Reading a minibinder interface with NAD(P)H:quinone oxidoreductase

The target is NAD(P)H:quinone oxidoreductase from Pseudoalteromonas. Its site spans an acidic helix face, neighbouring strands and a loop.

Target sequence: MSLNIVVLYHSSHGSVEAMAHEIAESIEQQGATALLRTFVKRQAHDIVISKDDLIHCDGLAFGTPTRFGMMASQAKSFWETTSDLWLKGQLIDKPACVFSSSSSMHGGNEATLLNLSLPLLHHGMMLLGVPYDVPELLSTETGGTPYGATHVAGTNNSNVLSKDEMKICHSVGKRLAQIASKLQ

The starting design is a helical minibinder of 90 residues: GKEKVEVVEELIEAAEEIQQGNKDITKDSVEEEMAELAKEDALNKYLRRYLKAYPKLNEAQQVEKMKEALEDMKKEAEKLVAKEEAAAAQ

The binder's second helix lies against the target loop around His45, while its third also reaches a strand and the target helix bearing Glu22, Glu25 and Glu28. All structures, and all verdicts on binding, are computed rather than measured. Each mutant is compared with its parent, the best design so far.

If the p.Arg48Asn mutant were made, would it lose grip on the target? No, its predicted grip tightens greatly, and it becomes the parent. On the third helix, arginine forms a salt bridge with target Glu28 and rests against Glu25 and Leu36. Asparagine instead hydrogen-bonds to Glu28 and the backbone of target Ala34, suggesting that a short amide fits neatly between helix and strand.

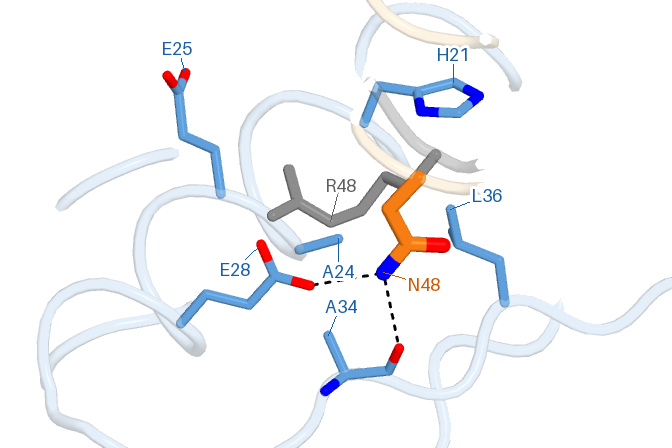
Mutation p.Arg48Asn near target Glu28, Ala34 and Leu36, with the old side chain gray, the new one orange and target residues blue. These views use one predicted model apiece and draw its polar contacts as dashes; a bond that most other predictions lack is treated as absent in the text.

How does p.Glu32Trp compare with the parent in affinity? It is predicted to fall far short. The second-helix glutamate lies against target Ala44, whereas the mutant cannot be placed reliably on the target. The indole may be too bulky beside this loop.

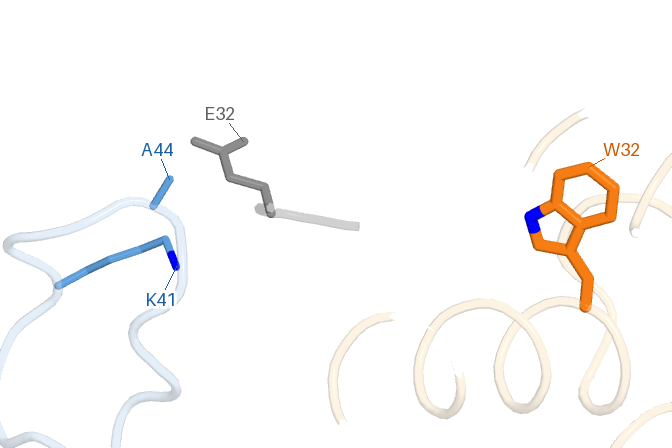
Mutation p.Glu32Trp overlaid on the parent's pose, near target Lys41 and Ala44.

Would ordering p.Lys52Gln give you a better binder? No, a worse one is expected. Lysine on the third helix forms salt bridges with target Glu22 and Glu25. Glutamine touches and hydrogen-bonds to Glu25 alone, so the missing positive charge probably matters.

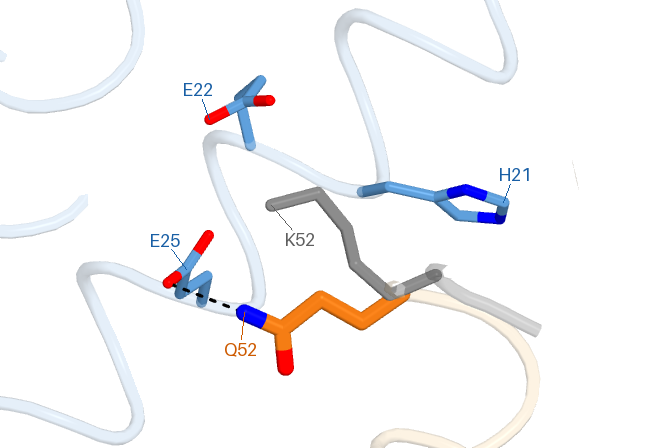
Mutation p.Lys52Gln beside target His21, Glu22 and Glu25.

Is p.Leu51Ala likely to make the binder stickier? Yes, it is predicted to be much stickier, and it is carried forward. Leucine presses against target His21 and His45, which alanine only grazes. Along the same helix, binder Asn44, Leu47 and Asn48 gain contact with target Thr33, Ile47 and Leu36, respectively, although the second helix loses some loop contact. Removing bulk may let the third helix settle closer.

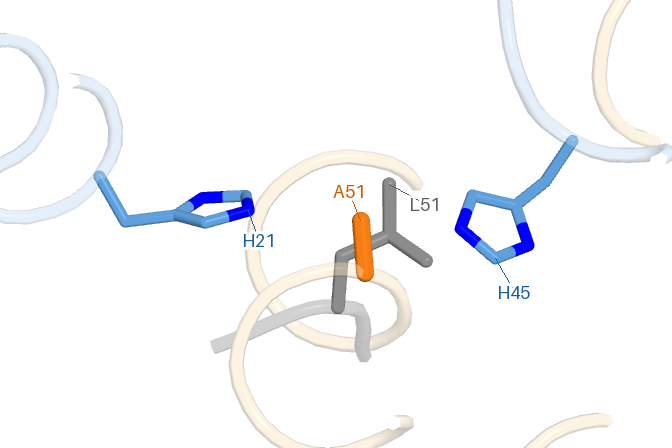
Mutation p.Leu51Ala with target His21 and His45.

If p.Lys52Gln were made in this new parent, would it lose grip? Yes, its modelled grip loosens sharply. Lysine here touches target His21 as well as pairing with Glu22 and Glu25, and the mutant has no dependable placement. This again suggests a need for positive charge.

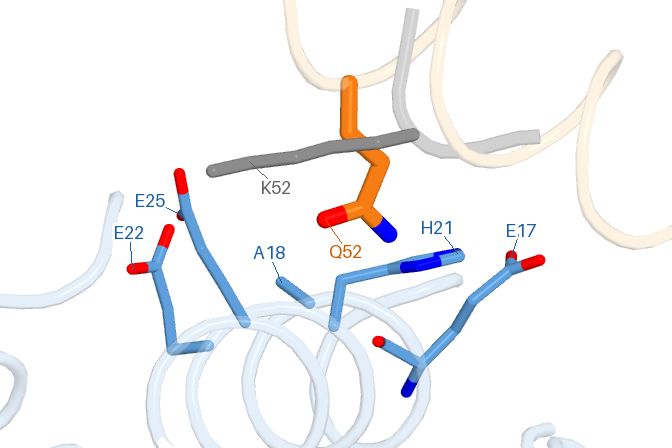
Mutation p.Lys52Gln overlaid on the parent's pose, near target His21, Glu22 and Glu25.

How does the affinity of p.Tyr54Lys compare with the parent's? The two match closely in prediction, so the parent stays. Either side chain reaches target His45 from the third helix, while nearby contacts are both gained and lost. An aromatic ring seems optional here.

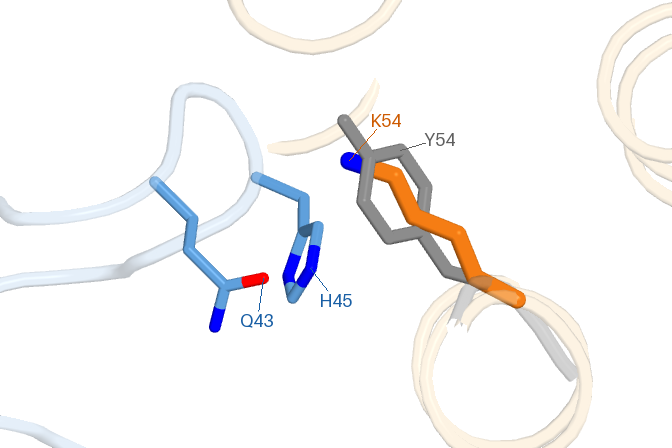
Mutation p.Tyr54Lys beside target Gln43 and His45.

Would p.Asn48Thr be a better binder to order? No, it is predicted to be far worse. Threonine keeps contact with target Leu36 but loses the hydrogen bonds to Glu28 and the Ala34 backbone. Like arginine, it fails to link those partners, which points to the geometry of asparagine's amide.

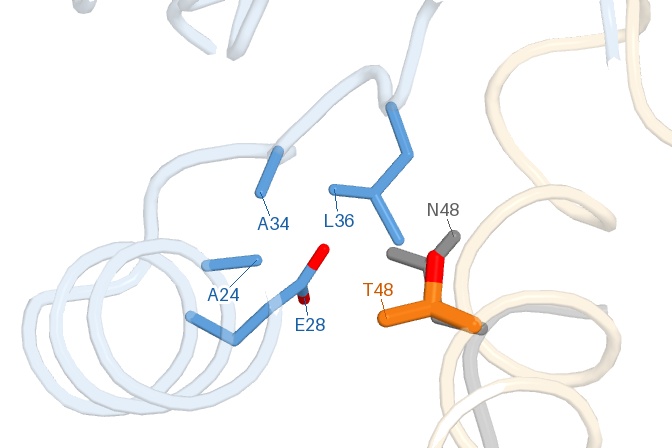
Mutation p.Asn48Thr with target Glu28, Ala34 and Leu36.

Should p.Tyr50Ser make the binder stickier? No, it is expected to be much less sticky. The third-helix tyrosine leans on target His45, and with serine the binding arrangement becomes uncertain. The ring may support the interface, the binder's fold or both.

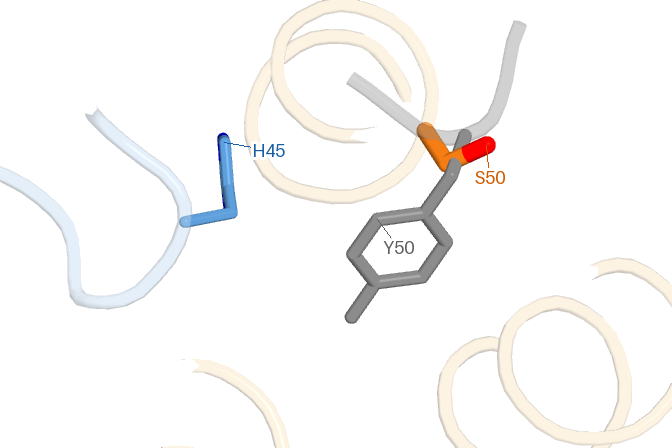
Mutation p.Tyr50Ser overlaid on the parent's pose, beside target His45.

Would the p.Lys39Ser mutant lose its hold on the target? Yes, its predicted hold weakens greatly. The second-helix lysine lies against target Ile47, and the mutant finds no convincing position. Lysine's long hydrocarbon stem probably offers a nonpolar surface that serine lacks.

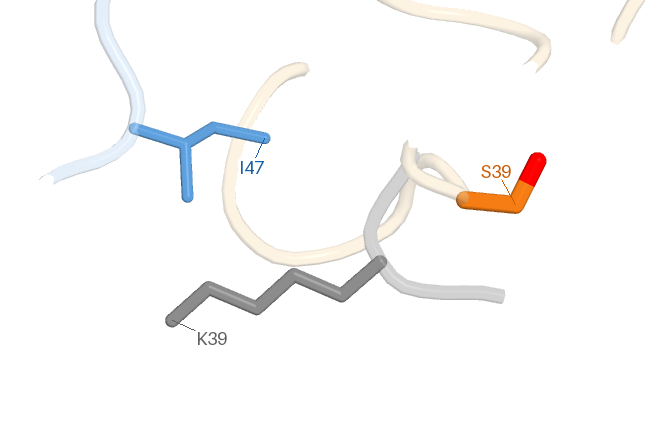
Mutation p.Lys39Ser overlaid on the parent's pose, beside target Ile47.

Where does p.Lys52Glu + p.Tyr54Arg stand against the parent in affinity? It falls far short in the calculation. Binder Glu52 still touches target His21, but loses the salt bridges and puts negative charge near Glu22. Binder Arg54 retains contact with target His45. Repulsion would fit the glutamine results, though neither mutation is tested alone.

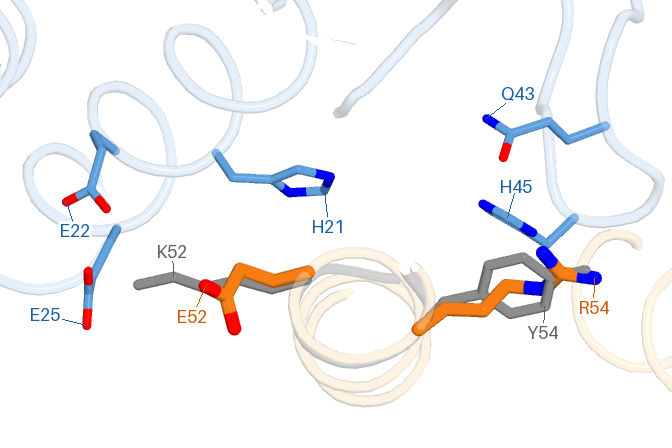
Mutations p.Lys52Glu + p.Tyr54Arg with target His21, Glu22, Glu25 and His45.

Would ordering p.Glu31Phe get you a better binder? No, the prediction is a worse one. The second-helix glutamate touches target Ala44 and hydrogen-bonds to His45. Phenylalanine lies against His45 and Ile47, but the binder shifts, and its Asp28, Glu32 and Ala35 lose loop contacts. The ring's bulk may displace its neighbours.

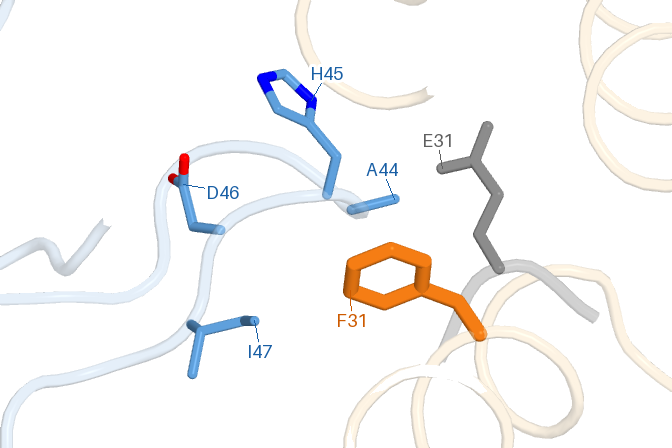
Mutation p.Glu31Phe near target Ala44, His45 and Ile47.

Is p.Asp41Asn likely to add stickiness? No, the computed binding is far weaker. This third-helix aspartate only brushes target Asn4, yet the mutant cannot be positioned with confidence. The contacts do not explain so large a loss.

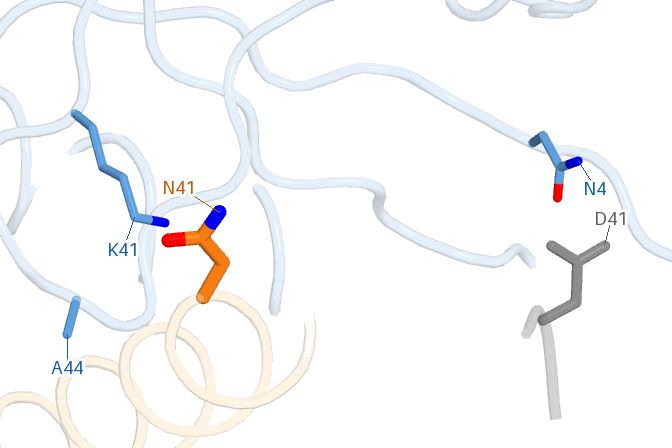
Mutation p.Asp41Asn overlaid on the parent's pose, with target Asn4, Lys41 and Ala44.

If p.Asp41Pro were made, would the grip loosen? No, it is predicted to tighten, and this mutant becomes the parent. A glancing contact with target Asn4 gives way to one with Thr33, which explains little. Proline may steady the start of the third helix, a role that aspartate could fill better than asparagine.

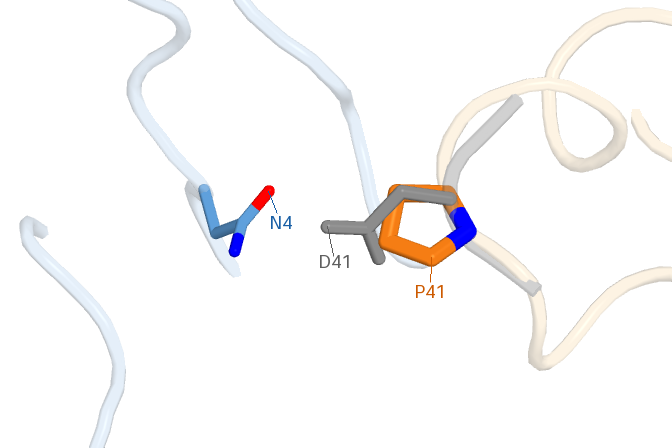
Mutation p.Asp41Pro near target Asn4.

How does p.Val8Ala + p.Asn44Gln compare in affinity? It outperforms the parent in prediction, and both mutations are kept. Binder Asn44 touches target Thr33 and hydrogen-bonds to the Ala34 backbone, whereas the longer glutamine rests on Leu35 and hydrogen-bonds to Arg37. Position 8, in the first helix, has no lasting target contact either way. Glutamine is the more visible candidate, but the effects cannot be separated.

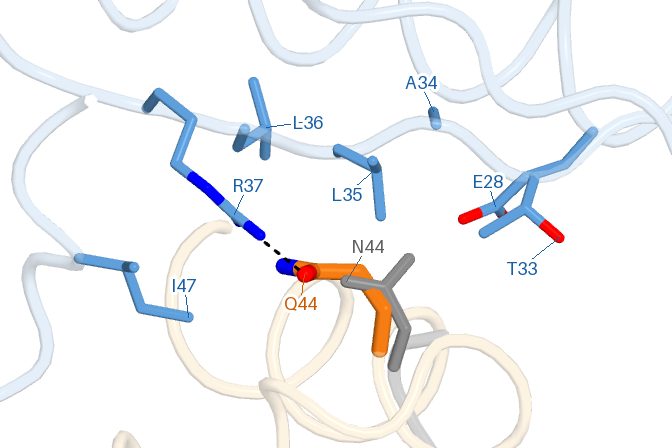
Mutation p.Asn44Gln with target Thr33, Ala34, Leu35 and Arg37.

Would you get a better binder by ordering p.Asp72Gly? No, an equivalent one is expected, and the parent stays. Neither residue engages the target from this spot on the fourth helix, which plausibly explains the indifference.

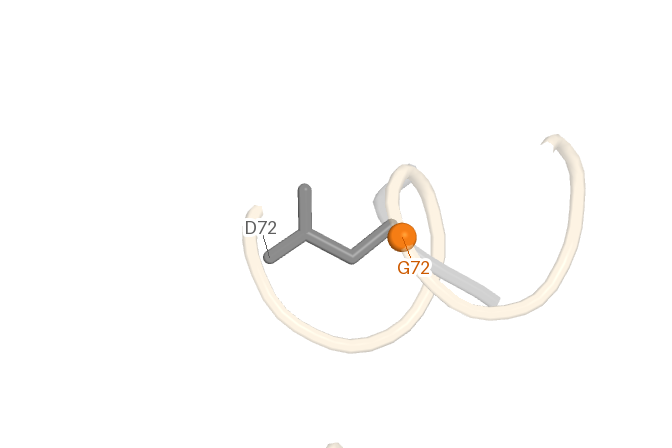
Mutation p.Asp72Gly, with no target residue close enough to draw.

Is the binder likely to be stickier with p.Glu31Ala? No, predicted binding is about unchanged, so glutamate remains. In this parent it touches target Ala44 and His45, while alanine touches only Ala44. Set beside phenylalanine, this suggests that avoiding a bulky ring matters more than keeping the charge.

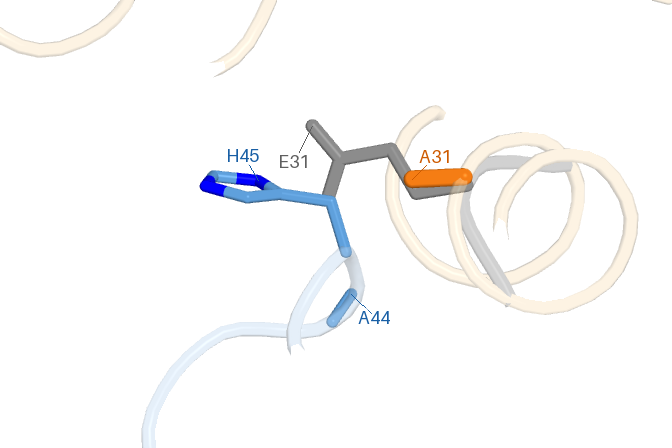
Mutation p.Glu31Ala beside target Ala44 and His45.

Would a p.Glu32Phe + p.Pro41Leu mutant lose grip? Yes, its modelled grip loosens greatly. In the parent, Glu32 contacts target Lys41 and Ala44, while binder Pro41 skims target Asn4 and Thr33. The mutant has no trustworthy placement. An aromatic at position 32 recalls the tryptophan result, but losing proline could also contribute.

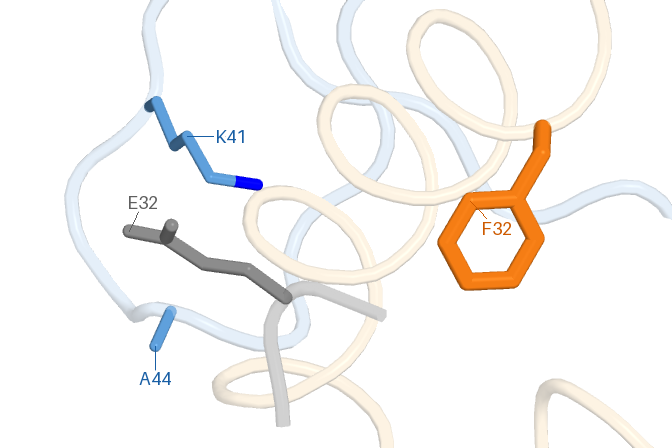
Mutation p.Glu32Phe overlaid on the parent's pose, near target Lys41 and Ala44.

The best design overall carries p.Val8Ala + p.Asp41Pro + p.Asn44Gln + p.Arg48Asn + p.Leu51Ala. It is predicted to bind far better than the start, with a confidently modelled interface.

Final sequence: GKEKVEVAEELIEAAEEIQQGNKDITKDSVEEEMAELAKEPALQKYLNRYAKAYPKLNEAQQVEKMKEALEDMKKEAEKLVAKEEAAAAQ

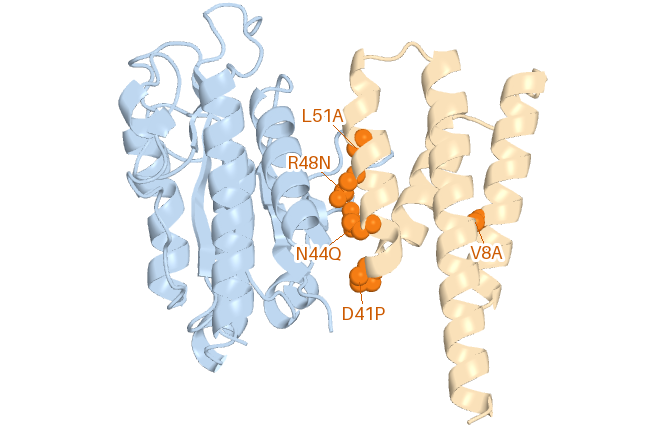
The final complex, with the target pale blue, the binder pale orange and side chains that differ from the start as orange spheres.

The predictions favor a third helix with asparagine at 48 to link target Glu28 and the Ala34 backbone, a small residue at 51, and positively charged lysine at 52 facing target Glu22 and Glu25. They also favor proline at 41. Glutamine at 44 reaches target Leu35 and Arg37, though it is supported only in company with alanine at 8.

At the target loop, the predictions favor the ring of binder Tyr50 against His45 and the long side chain of binder Lys39 against Ile47, while position 54 accepts tyrosine or lysine and position 31 glutamate or alanine. They disfavor aromatic bulk at binder positions 31 and 32, serine at 39 or 50, asparagine at 41, arginine or threonine at 48, leucine at 51, and loss of the positive charge at 52.